Mutating a minibinder against a RelE/ParE family toxin

The binder covered a surface formed by two helical stretches of the target and its N-terminal strand, where a hydrophobic patch lay beside several lysines. The target was a bacterial RelE/ParE family toxin from a type II toxin-antitoxin system. All structures and binding outcomes here were computed, not measured.

Target sequence: MKPLKFVGNSLNDLKSFPKPAQKEAGHQLNKVQEGKDPSDWKPMKTIGTGVREIRIQIRDQYRIIYTASFTDAVYVLHAFLKKTQKTTKRDLDTASQRLKAVQKTRGENDGNY

Starting binder: MSKKEYLEELAERLEKAIDRLEKSGDGEIDISKFINGYFQVQGFIDEDDEEAKEKLMKIVEKLLE

Each candidate was made from, and compared with, the best design so far, called the template.

The first candidate carried Phe39→Gln in the binder's second helix, where the ring had rested against target Leu4, Phe6, Leu11, Leu14 and Gly26. In the predictions, this severely compromised binding. No reliable complex emerged, probably because a polar amide could not fill the hydrophobic patch.

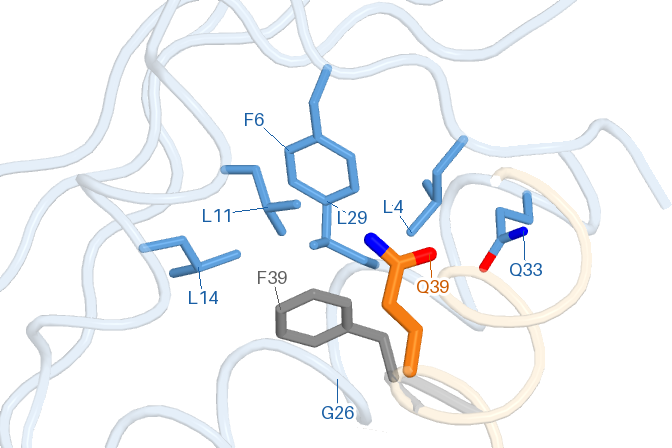
Phe39→Gln overlaid on the template's pose near target Phe6, Leu11 and Leu14, with the old side chain gray, the new one orange and target residues blue. Each close-up shows one of several predicted models, with close polar atoms joined by dashes; the discussion ignores those that don't recur across predictions.

Gln42→Tyr replaced a second-helix residue that lay against target Lys23. Taken on its own, it strongly disfavored predicted binding. The binder had no dependable placement, perhaps because the large, rigid ring did not fit.

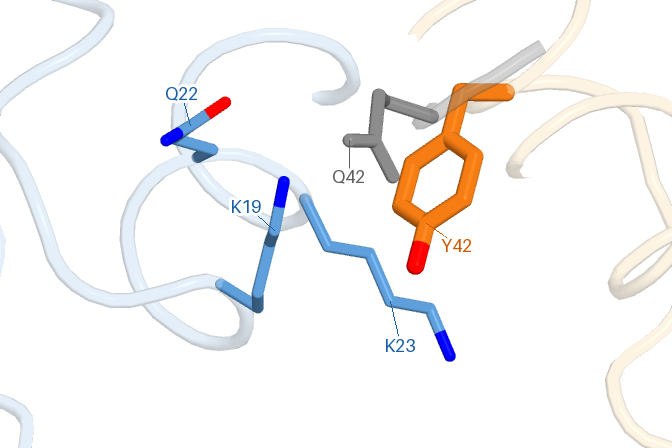
Gln42→Tyr with target Lys19, Gln22 and Lys23.

Next came Asn36→His/Gln40→Val, both in the second helix. Asn36 had touched target Pro3 and Leu4 and hydrogen-bonded to the Leu4 backbone, while Gln40 grazed target Met1 and Asn30. Predicted affinity worsened greatly. The docking became uncertain, and the two mutations' effects could not be separated.

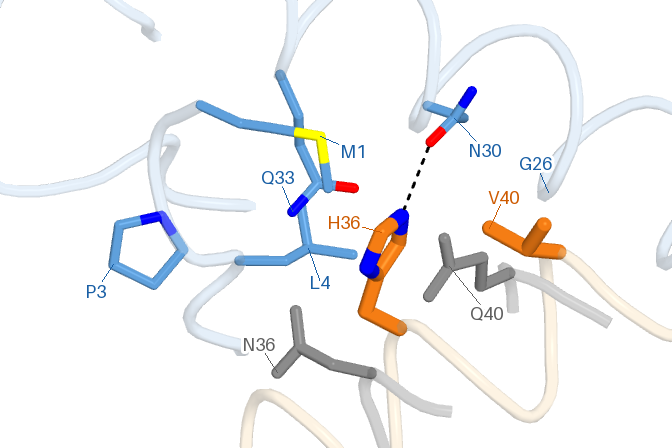
Asn36→His/Gln40→Val with target Met1, Pro3, Leu4 and Asn30.

Glu22→Gln altered a first-helix residue that only brushed target Leu11, Asn12 and Lys15. The calculations indicated a boost to binding. The new amide hydrogen-bonded to target Asn12, and a neutral group may also have sat more comfortably near Leu11. This candidate became the template.

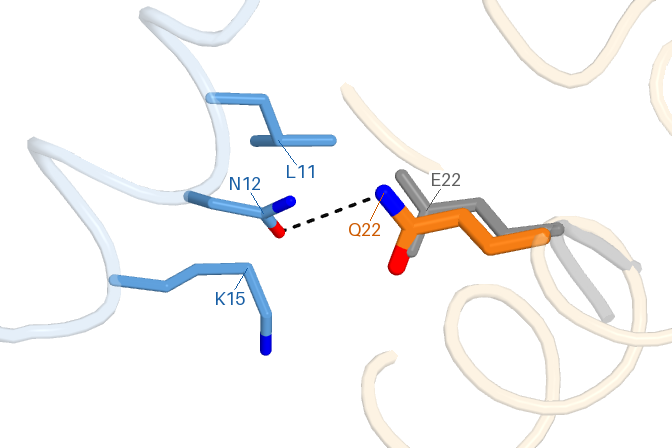
Glu22→Gln with target Leu11, Asn12 and Lys15.

Glu15→Gln made the same exchange earlier in that helix, where the glutamate formed salt bridges with target Lys15 and Lys19. By itself, it was predicted to weaken binding sharply. No trustworthy pose remained. Since glutamine keeps roughly the same shape, the lost charge was the likely cause.

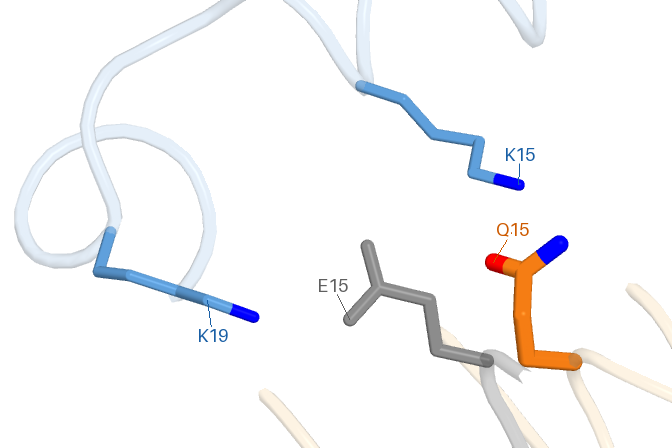
Glu15→Gln with target Lys15 and Lys19.

Phe39→Tyr added a hydroxyl to the ring that met target Phe6, Leu11, Leu14 and Gly26. Computed affinity fell steeply. The ring kept those contacts and hydrogen-bonded to target Gln22, and binder Tyr38 gained a bond to target Lys19. The contacts did not explain the decline, though burying a hydroxyl may have cost more than the bonds repaid.

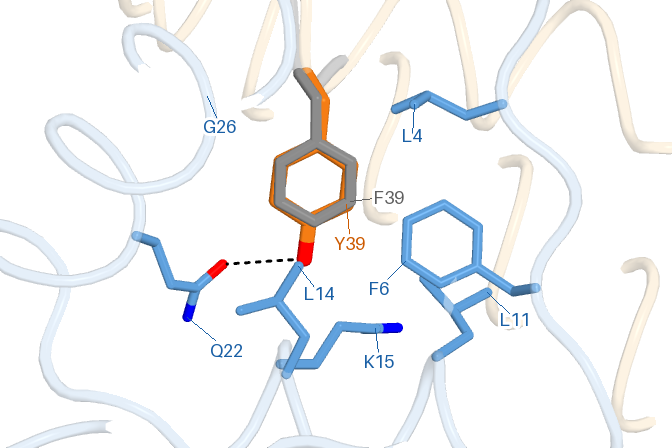
Phe39→Tyr with target Phe6, Leu11, Leu14 and Gln22.

Glu15→Arg reversed the charge that had paired with target Lys15 and Lys19. According to the modelling, binding was badly compromised. The complex was poorly defined, consistent with repulsion between arginine and the lysines.

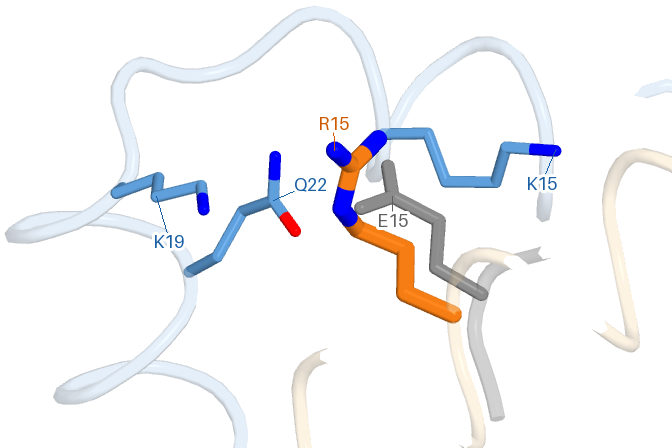
Glu15→Arg with target Lys15, Lys19 and Gln22.

Asn36→Gln/Gln40→Lys lengthened two side chains. In this template, Asn36 touched target Pro3 and Leu4 and hydrogen-bonded to Gln33 and the Leu4 backbone, while Gln40 leaned on target Met1. Taken together, the mutations disfavored predicted binding. Lys40 still reached Met1, but Gln36 kept only Pro3. The lost hydrogen bonds were a plausible cause, although the added charge could have contributed.

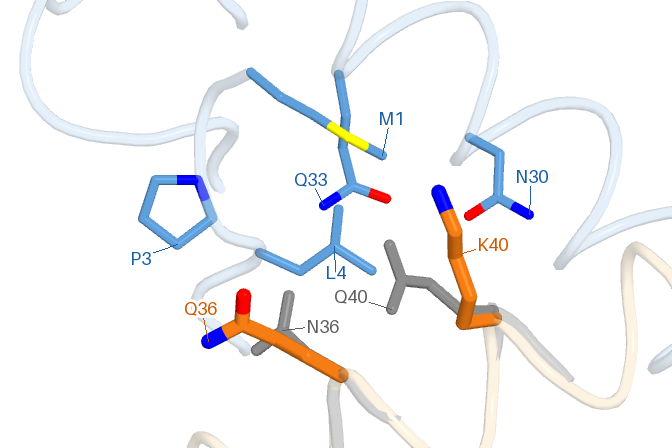
Asn36→Gln/Gln40→Lys with target Met1, Pro3, Leu4 and Gln33.

Ile35→Gln changed a second-helix residue nestled against target Phe6 and Leu11. Expected affinity dropped far below the template's. No convincing pose was found, and a long polar side chain presumably suited these hydrophobic neighbours poorly.

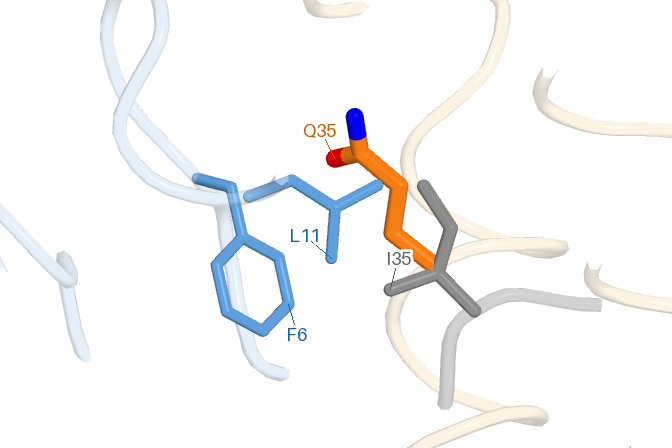
Ile35→Gln with target Phe6 and Leu11.

Gln40→Val now appeared alone, replacing the residue against target Met1. The predictions showed a large loss of binding. The binder's position was unresolved. Valine is short and, being branched near the backbone, less favorable in helices, and either could have mattered.

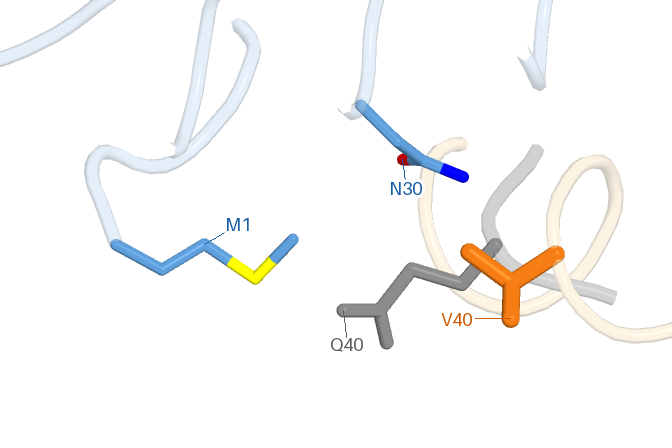
Gln40→Val with target Met1 and Asn30.

Glu8→Ala trimmed a first-helix residue that scarcely reached target Lys23. On its own, it strongly disfavored modelled binding. Alanine made no lasting target contact. So faint an original contact did not explain the result, though longer-range attraction to the lysines may have been lost.

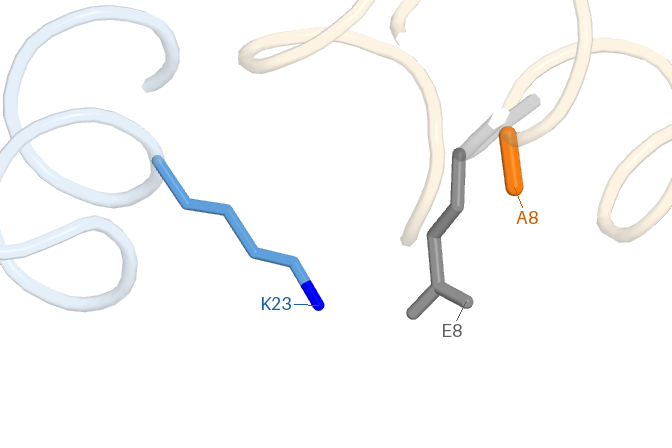
Glu8→Ala with target Lys23.

Ile35→Ala shortened the side chain against target Phe6 and Leu11. Predicted affinity improved. Alanine still touched both, although binder Phe39 lost its contact with target Leu11. A methyl group may have fitted a tight space better, and alanine also favors helices. The template now carried Gln22 and Ala35.

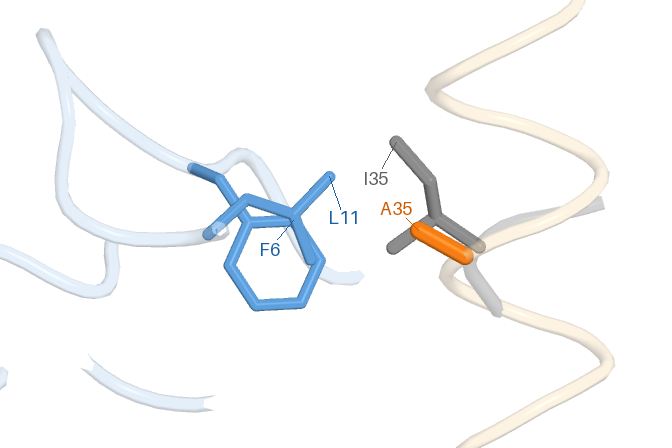
Ile35→Ala with target Phe6 and Leu11.

Ala35→Met put a long, flexible side chain where that methyl had met target Phe6 and Leu11. In the calculations, binding suffered heavily. No credible complex formed. As with glutamine, length may have been the problem, so hydrophobicity alone seemed insufficient.

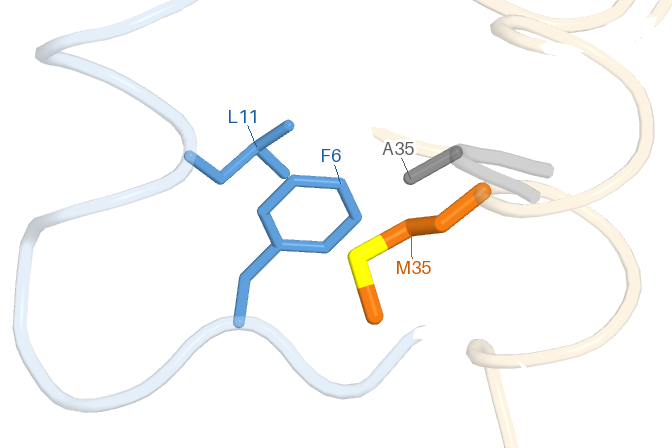
Ala35→Met with target Phe6 and Leu11.

Gln40→Val returned on the newer template, where Gln40 still lay against target Met1. Alone, it was predicted to disfavor binding markedly. Valine merely skimmed target Asn30 and Gln33, and the binder shifted, losing the contacts of its Glu15, Asn36 and Glu47 with target Lys15, Pro3 and His27, respectively. Gln40 apparently helped hold the whole binder in place.

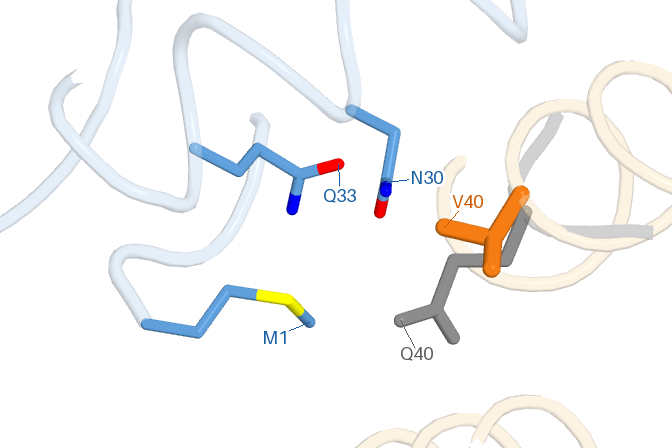
Gln40→Val with target Met1, Asn30 and Gln33.

Asn36→Trp/Gln40→Arg enlarged both the residue that touched target Pro3 and bonded to the Leu4 backbone and the one against target Met1. Computed affinity worsened greatly. Trp36 touched Pro3 and Leu4 without the backbone bond, while Arg40 kept Met1 and hydrogen-bonded to target Asn30. Binder Phe39 and Phe44 also gained contacts with target Gln22 and Asn30, respectively. The missing bond or the extra positive charge may have outweighed these additions.

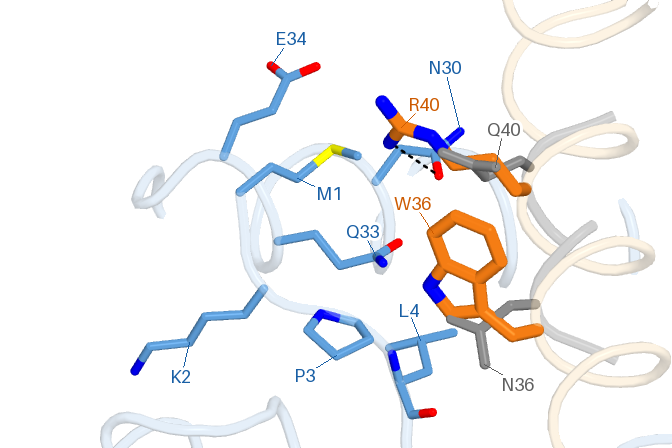
Asn36→Trp/Gln40→Arg with target Met1, Pro3, Leu4 and Asn30.

Glu15→Asp/Gln42→Leu changed the acid bridging target Lys15 and Lys19 and the residue against target Lys23. The modelling pointed to stronger binding. Asp15 kept both salt bridges and Leu42 touched target Gln22 as well as Lys23, while binder Asn36 lost target Pro3. Leucine plausibly suited the hydrocarbon stems of those side chains, but neither mutation was tested alone. Both entered the template.

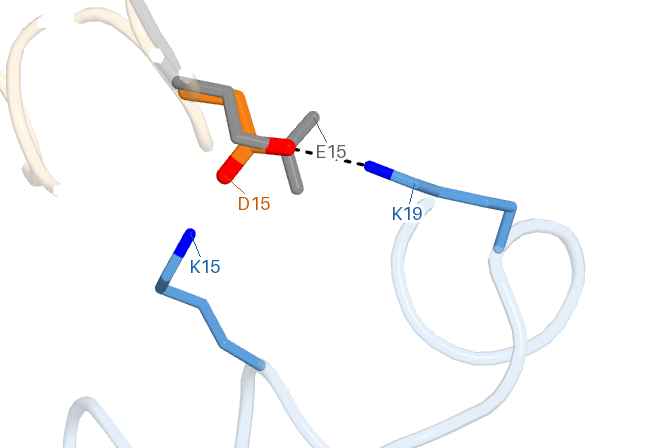
Glu15→Asp, one of the two mutations, with target Lys15 and Lys19.

Phe44→Lys replaced a second-helix ring that hardly met target Asn30. Taken on its own, it was predicted to be about neutral. Lys44 formed a salt bridge with target Glu34, but such pairs at an exposed edge often add little. The template stayed unchanged.

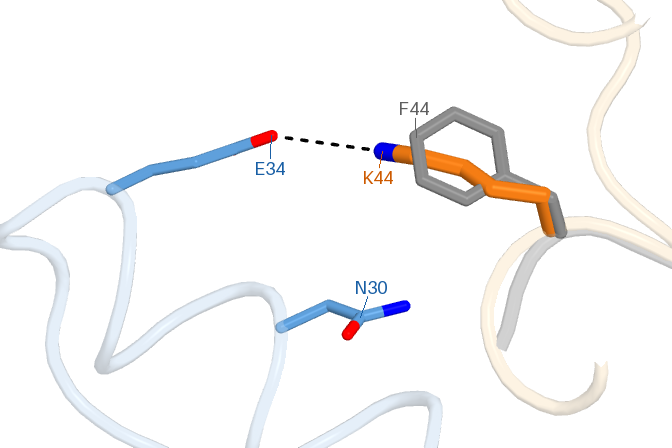
Phe44→Lys with target Asn30 and Glu34.

Asn36→His/Phe44→Lys combined that mutation with a change to the asparagine that touched target Leu4 and bonded to its backbone. Expected affinity worsened. Lys44 again paired with target Glu34, while His36 kept the backbone bond but lay against target Pro3 instead of Leu4. Since Lys44 alone had been neutral, histidine was the likely culprit, perhaps through a poorer fit along the strand.

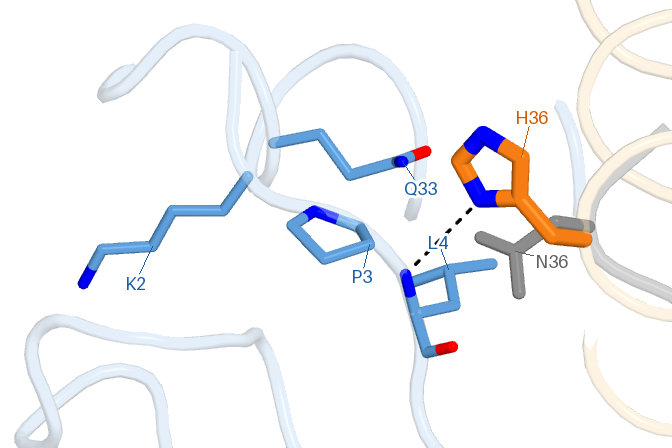
Asn36→His, one of the two mutations, with target Lys2, Pro3, Leu4 and Gln33.

Asp19→Asn removed a first-helix charge that had paired with target Lys15. In the predictions, binding was essentially maintained. A hydrogen bond replaced the salt bridge, perhaps sufficing because binder Asp15 still engaged that lysine. The mutation was not carried forward.

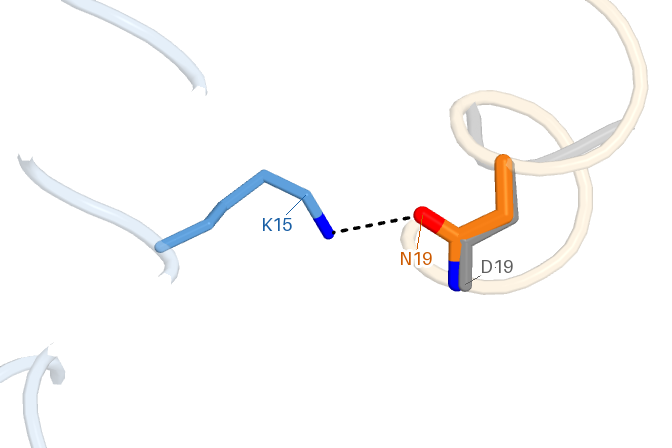
Asp19→Asn with target Lys15.

The best design overall was therefore Glu15→Asp/Glu22→Gln/Ile35→Ala/Gln42→Leu. It had a confidently modelled interface and was predicted to bind far better than the starting binder.

Final binder: MSKKEYLEELAERLDKAIDRLQKSGDGEIDISKFANGYFQVLGFIDEDDEEAKEKLMKIVEKLLE

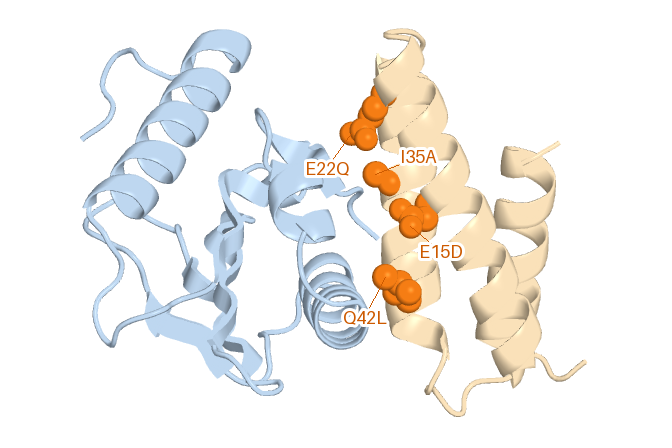
The final complex, with the target pale blue, the binder pale orange and side chains differing from the start as orange spheres.

The predictions favored a closely fitted hydrophobic centre, with binder Phe39 against target Phe6, Leu14 and Gly26, and a small Ala35 against target Phe6 and Leu11. They disfavored polar replacements at 39 and long side chains at 35. Along the target's N-terminal stretch, they favored keeping binder Asn36 on the Leu4 backbone and Gln40 by Met1 and Asn30, since every candidate altering either fared worse.

Around that centre, they favored an acid at binder position 15 for target Lys15 and Lys19, an amide at 22 for target Asn12, and keeping Glu8. Position 42 accommodated leucine, alongside Asp15, but not tyrosine, while 19 and 44 each tolerated the one substitution tried. Binder Ile18, Tyr38, Ile45, Asp46 and Glu47 also made contacts but went untested. Above all, the predictions favored preserving the central fit and the negative charge at 15 over adding bulk or extra contacts.